Interviewer: The target is the ribonuclease P protein component from the Terrabacteria group: MKKRFRLRRHSEFQPAMSGQRFHSGRALVGFAVPGSTAENRVGVAMSKQIKGAVQRNRARRRLREVARNCFLGPDSPLHRVGIRYDVVLIARRRALEMSFAELKAEASLAALRLAHMNATIQPTNRL

The starting nanobody, numbered sequentially along its chain, is: QVQLQESGGGLVQPGGSLRLSCAASGFIDSDDFMSWVRQAPGEGREWVSTINWEEGEEYYADSVEGRFTIARDNVKNTLYLLMDSLKSDDTAVYYCARNILISEYGSENYWGQGTQVTVSS

Folding the sequences together gives this model.
């Protein structure tokens, strides 16, 4: 994943972590905020239950691959949205235990959910 | 309505430990995510750790993993941050935050007032 598409510092993670929780599924949790750059960007975090450098590096690689395919790549539904997002994808333990095809299917669904989400909830004035 | 109050901050030496608490005045729903976020003087806010309230699944920033532990007490509606092996870089105001689902695709964040942690250099 190229550097311009990556959230790198934890100070860049915080706006997304305090933004919209657009997905909470079997393998992935997704948070997003309207981005500050011209590109969608993705940062990766993971569950504490994923232990050890080997497994954590594997989870990071799998999440970066689905981020590239489902959130950043040319077929991502996010390119149809009028704004760009800073996204944090969080790997749950199951992200290492399911097939890559299953993980990619969940990530594709998550990207669709983000693409359909309103960035701003309009107030409804009711008594 | 939703109120969060942090406590437990203070002055500690490098290598020391502290436990932060965040008491929620409202009921915490099973779908809630709760977080610790910190802000050092002159810096932006930095995400520290998050817990899924129902499942208890914990997530950490790389800078604190292995040193900090997030925990919850469902009975007391209280979030904790157990901080060990503290470094001067951990000096900050620590905020508790609660993410609540408000619609199928929407959520809101609520913040406490913060508690100061100072690690002497």
């Amino acid at each position: 994943m190229k550097k311009r598409f990556r959230l790198r510092r934890h100070s860049e993670f915080q706006p997304a972590m305090s933004g919209q929780r657009f997905h909470s599924g079997r393998a992935l949790v997704g948070f997003a905020v309207p981005g500050s750059t011209a590109e969608n960007r993705v940062g990766v975090a993971m569950s504490k239950q994923i232990k050890g450098a080997v497994q954590r590096n594997r989870a990071r690689r799998r999440l970066r691959e689905v981020a590239r395919n489902c959130f950043l790549g040319p077929d991502s539904p996010l390119h149809r949205v009028g704004i760009r997002y800073d996204v944090v994808l969080i790997a749950r333990r199951r992200a290492l235990e399911m097939s890559f095809a299953e993980l990619k299917a969940e990530a594709s669904l998550a990207a669709l959910r983000l693409a359909h989400m309103n960035a701003t909830i309009q107030p409804t004035n009711r008594l | 309505q939703v109120q969060l109050q942090e406590s437990g901050g203070g002055l500690v030496q490098p290598g020391g430990s502290l436990r932060l608490s965040c008491a929620a005045s409202g009921f915490i729903d099973s779908d809630d995510f709760m977080s610790w976020v910190r802000q050092a003087p002159g810096e932006g806010r930095e995400w520290v750790s998050t817990i899924n309230w129902e499942e208890g699944e914990e997530y950490y920033a790389d800078s604190v993993e292995g040193r900090f532990t997030i925990a919850r007490d469902n009975v007391k509606n209280t979030l904790y941050l157990l901080m060990d092996s503290l470094k001067s870089d951990d000096t900050a105001v620590y905020y508790c935050a609660r993410n609540i689902l408000i619609s199928e695709y929407g959520s809101e964040n609520y913040w406490g007032q913060g508690t100061q942690v100072t690690v002497s250099s």

Designer: All structures and outcomes here come from computational prediction, not from measurement.

Interviewer: How would S107L, in the binder's CDR3, change engagement with the target?

Designer: It weakens predicted engagement. S107 hydrogen bonds through its backbone to target Q20, and also bonds to the backbone of target R21. Leucine has no hydroxyl to offer, which may be why the design has no reliable pose. The starting nanobody remains the parent sequence.

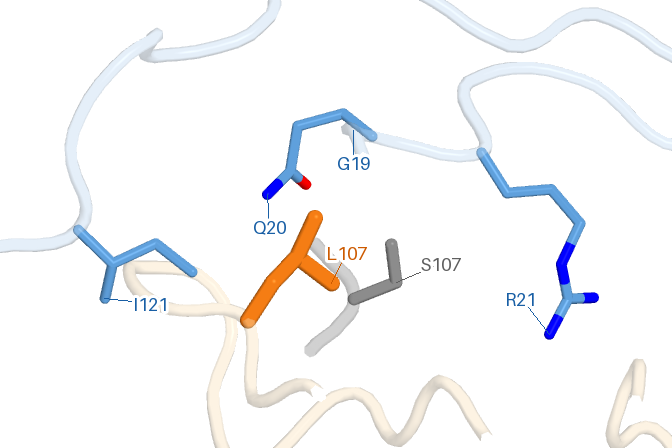
S107L is overlaid on the parent pose, with the old side chain gray, the new one orange, and target G19, Q20, R21 and I121 blue. Dashes in these pictures mark polar contacts in a single prediction; a bond that most other predictions lack is treated as absent in the text.

Interviewer: Is D29L, in CDR1, an upgrade or a downgrade for binding?

Designer: A predicted upgrade. Neither aspartate nor leucine makes steady contact with the target here, so the contacts don't explain the gain. D29L joins the parent sequence.

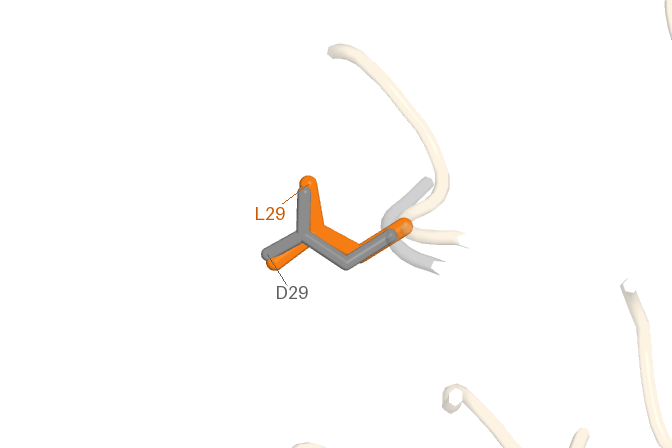
D29L is shown with no target residue close enough to draw.

Interviewer: Is F33E, also in CDR1, worth pursuing?

Designer: No, it is predicted to bind far worse. The F33 ring rests against target R21, V29 and F31. Glutamate would put a charge on that largely hydrophobic patch, and no convincing pose emerges.

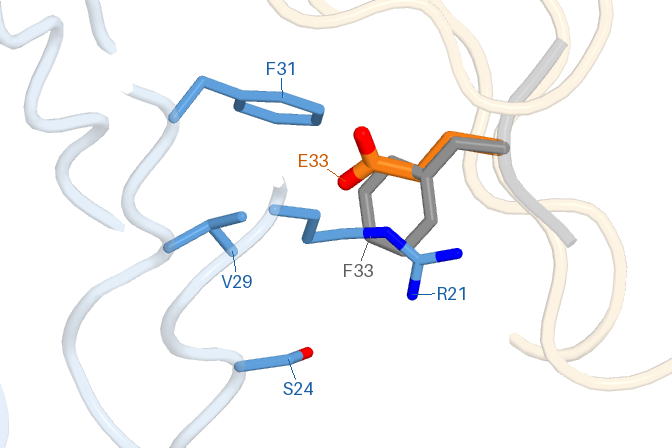
F33E is overlaid on the parent pose beside target R21, S24, V29 and F31.

Interviewer: How would F33V change engagement?

Designer: It greatly weakens modelled engagement, leaving the binder's placement uncertain. Valine is hydrophobic but probably too small to span the three target residues that the ring covers. F33 stays.

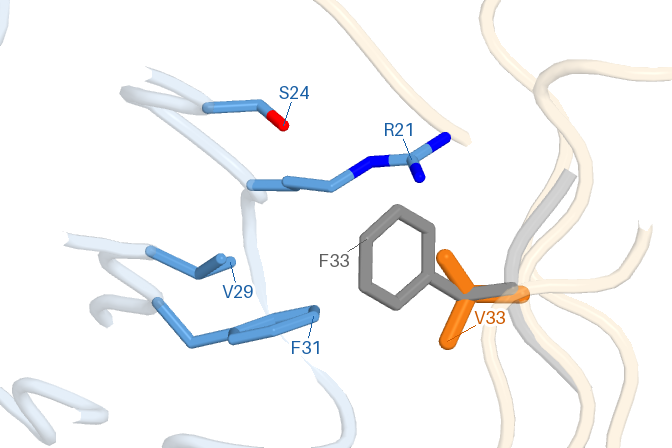
F33V is shown with target R21, S24, V29 and F31.

Interviewer: Is E57Y in CDR2, together with S107Q, an upgrade or a downgrade?

Designer: A large predicted downgrade, with no dependable pose. Binder E57 forms a salt bridge with target R92 and a hydrogen bond with target S47. Tyrosine removes that charge, while glutamine may be too long to reproduce the bonding of S107. Either change could be responsible, and neither is kept.

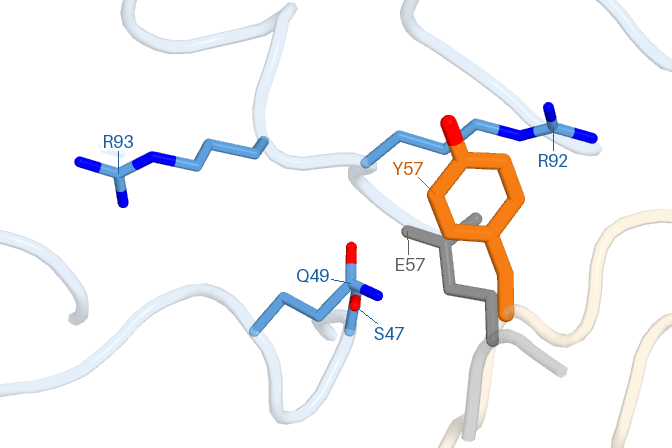
E57Y is shown with target S47, Q49, R92 and R93.

Interviewer: Is E58R, in CDR2, worth pursuing?

Designer: No, expected binding is far worse. Binder E58 pairs backbone to backbone with target K48. Arginine could in principle keep that bond, but it brings a positive charge next to a lysine. Repulsion is plausible, though the new pose is too uncertain to show it.

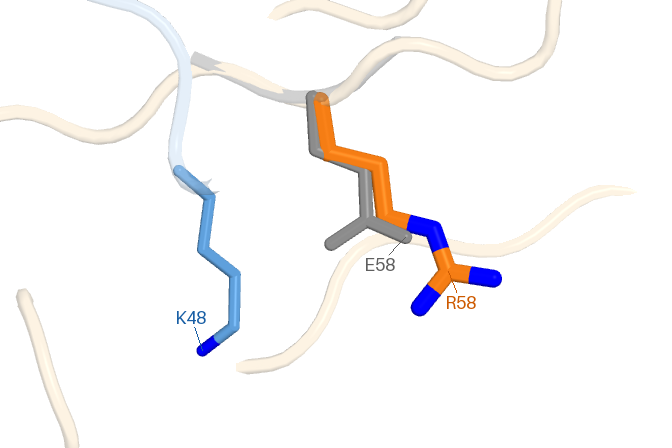
E58R is overlaid on the parent pose beside target K48.

Interviewer: What would E55D and E57D, both in CDR2, do to engagement?

Designer: They greatly strengthen predicted engagement. Both aspartates keep the salt bridges to target R92, and D57 still hydrogen bonds to target S47, although the glutamate's packing against those two residues is gone. Shorter side chains may hold the same charges with less flexibility, but the contacts alone don't explain the gain or separate the changes. Both enter the parent sequence.

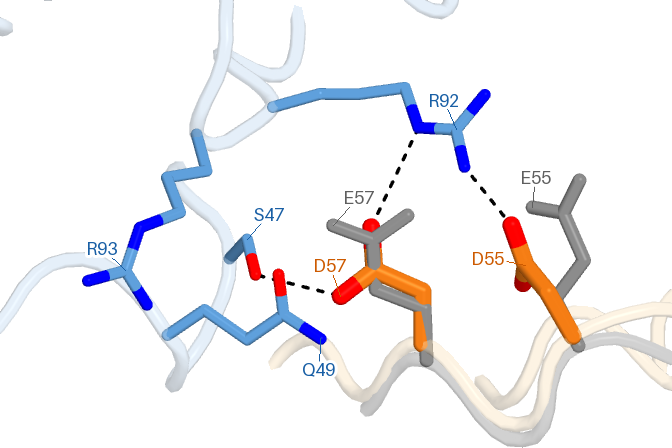
E55D and E57D are shown with target S47, Q49, R92 and R93.

Interviewer: Is F33V, paired with G106S in CDR3, an upgrade or a downgrade?

Designer: A steep computed downgrade. Valine still meets target R21 but loses V29 and F31, while serine, like glycine, only grazes target Q20. The lost ring is the likelier cause, given how F33V fares alone. Both changes are dropped.

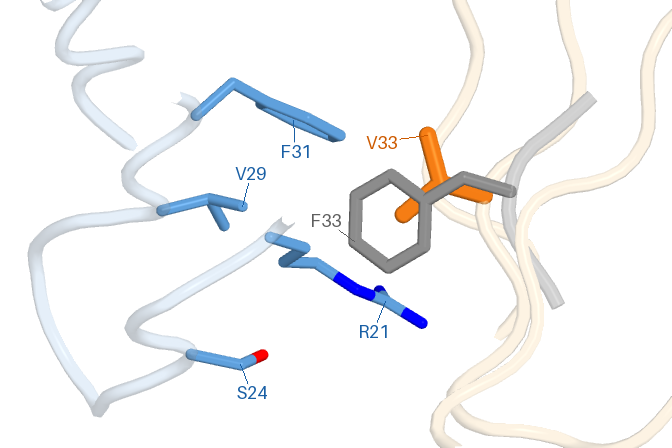
F33V from this pair is shown with target R21, S24, V29 and F31.

Interviewer: Is it worth pursuing F33D with N99D, in CDR3?

Designer: No, predicted binding is far worse. F33 and N99 both lie against target R21, and N99 also hydrogen bonds to it. Two aspartates might seem to suit an arginine, yet the design finds no clear pose. Losing the ring, losing the amide or burying charge could each contribute.

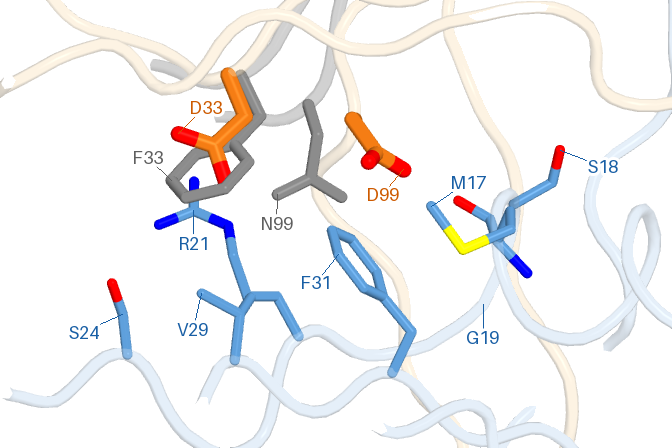
F33D and N99D are overlaid on the parent pose near target M17, S18, R21, V29 and F31.

Interviewer: How would G106Y change engagement?

Designer: It strengthens modelled engagement. Where glycine hardly reaches target Q20, tyrosine settles against Q20, I121 and R126. The ring appears to cover surface that was going unused, and G106Y is carried forward.

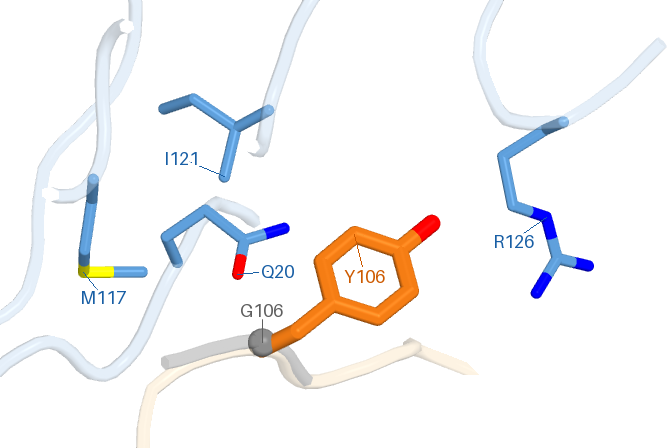
G106Y is shown with target Q20, M117, I121 and R126.

Interviewer: Is F33I with M34L, both in CDR1, an upgrade or a downgrade?

Designer: A large predicted downgrade. Isoleucine keeps target R21 and F31 but loses V29, and position 34 has no steady target contact before or after. The pose also shifts: binder W47 loses target A45, and binder D57 loses its bonds to target S47 and R92. A local change in shape seems to disturb the wider interface, though neither change is isolated. The parent sequence stands.

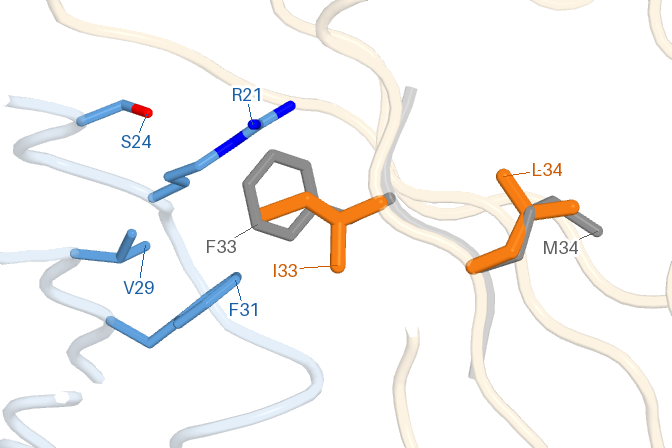
F33I and M34L are shown with target R21, S24, V29 and F31.

Interviewer: Is the CDR2 design with T50P and D55P worth pursuing?

Designer: No, it is expected to bind far worse. Binder T50 only brushes target M17, while D55 forms a salt bridge with target R92. The design loses that charge, and two prolines may distort the backbone. With no trustworthy pose, these effects can't be told apart.

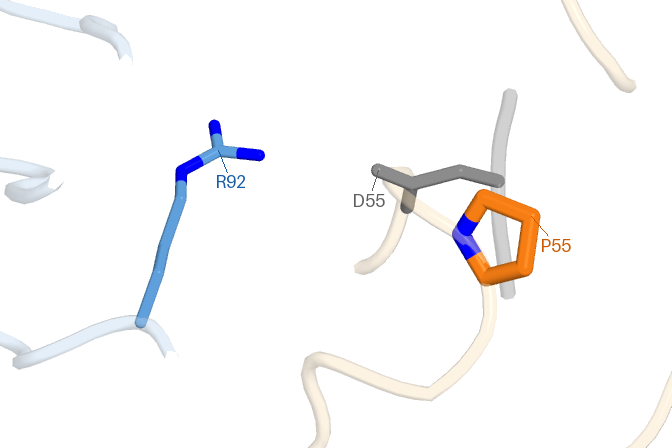
D55P is shown with target R92.

Interviewer: What would Y59Q, in CDR2, do to engagement?

Designer: It sharply weakens predicted engagement. Y59 lies against target S47 and I90, and with glutamine the pose becomes uncertain. A flexible polar side chain probably can't replace a broad ring against isoleucine, so Y59 stays.

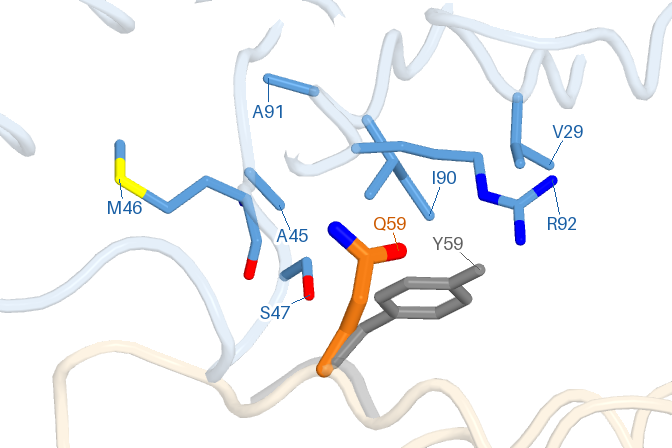
Y59Q is overlaid on the parent pose near target A45, M46, S47, I90 and R92.

Interviewer: Is L101Q, in CDR3, an upgrade or a downgrade?

Designer: Neither; the prediction is a sideways move. Leucine presses against target R21, whereas glutamine hydrogen bonds to it. Arginine offers both a hydrocarbon stem and a polar tip, so the trade may be about even. The parent sequence keeps L101.

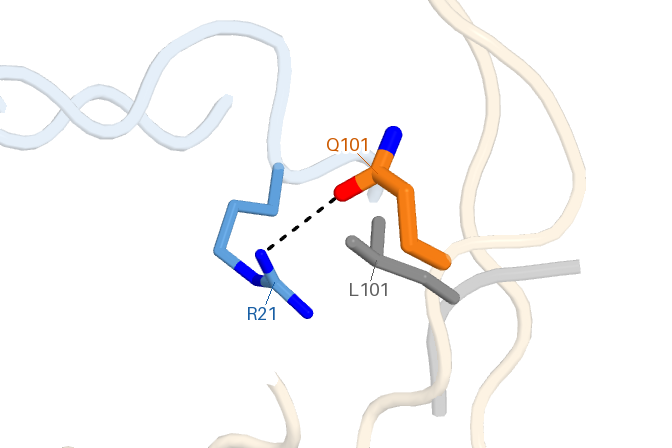
L101Q is shown with target R21.

Interviewer: Is N99Y worth pursuing?

Designer: No, computed binding is far worse. N99 fits against target R21 and hydrogen bonds to it through both backbone and side chain. Tyrosine yields no settled pose, perhaps because its bulk crowds that arrangement.

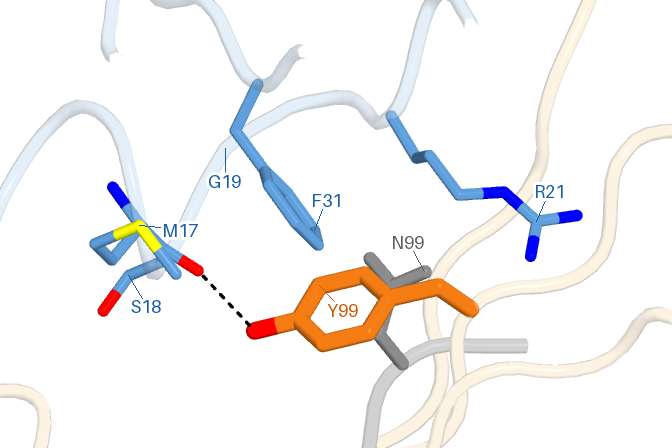
N99Y is shown with target M17, S18, G19, R21 and F31.

Interviewer: Which design is best overall?

Designer: The one carrying D29L, E55D, E57D and G106Y. It has a confidently modelled interface and is predicted to bind far better than the start: QVQLQESGGGLVQPGGSLRLSCAASGFILSDDFMSWVRQAPGEGREWVSTINWEDGDEYYADSVEGRFTIARDNVKNTLYLLMDSLKSDDTAVYYCARNILISEYYSENYWGQGTQVTVSS

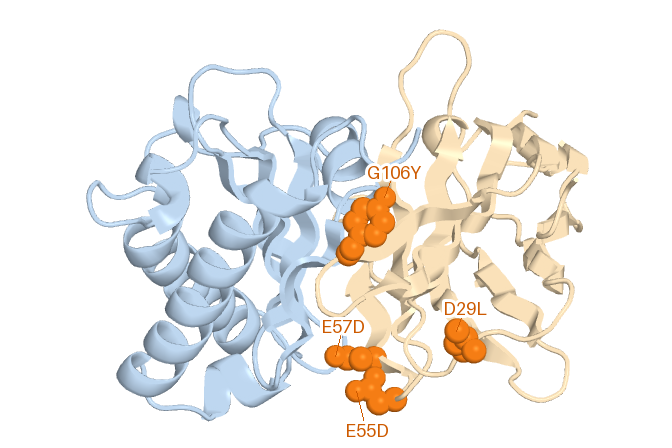
The final complex shows the target in pale blue, the binder in pale orange, and side chains that differ from the start as orange spheres.

Interviewer: What does this target want from a binder?

Designer: The predictions favor phenylalanine at binder position 33, covering target R21, V29 and F31, with small polar N99 and S107 bonding around R21. In CDR2 they favor short acidic side chains at 55 and 57, taken together, facing target R92, along with glutamate at 58 beside target K48 and tyrosine at 59 against target I90. Tyrosine at 106 adds packing, position 101 accepts leucine or glutamine, and leucine at 29 helps for no evident reason. Binder W47, Y105, N109 and W111 also line the interface, though no design varies them.

The predictions argue against smaller or charged residues at 33, arginine at 58, glutamine at 59, and extra bulk at 99 or 107. Designs that remove the charge at 55 or 57 also fare poorly, though that evidence comes only from paired changes.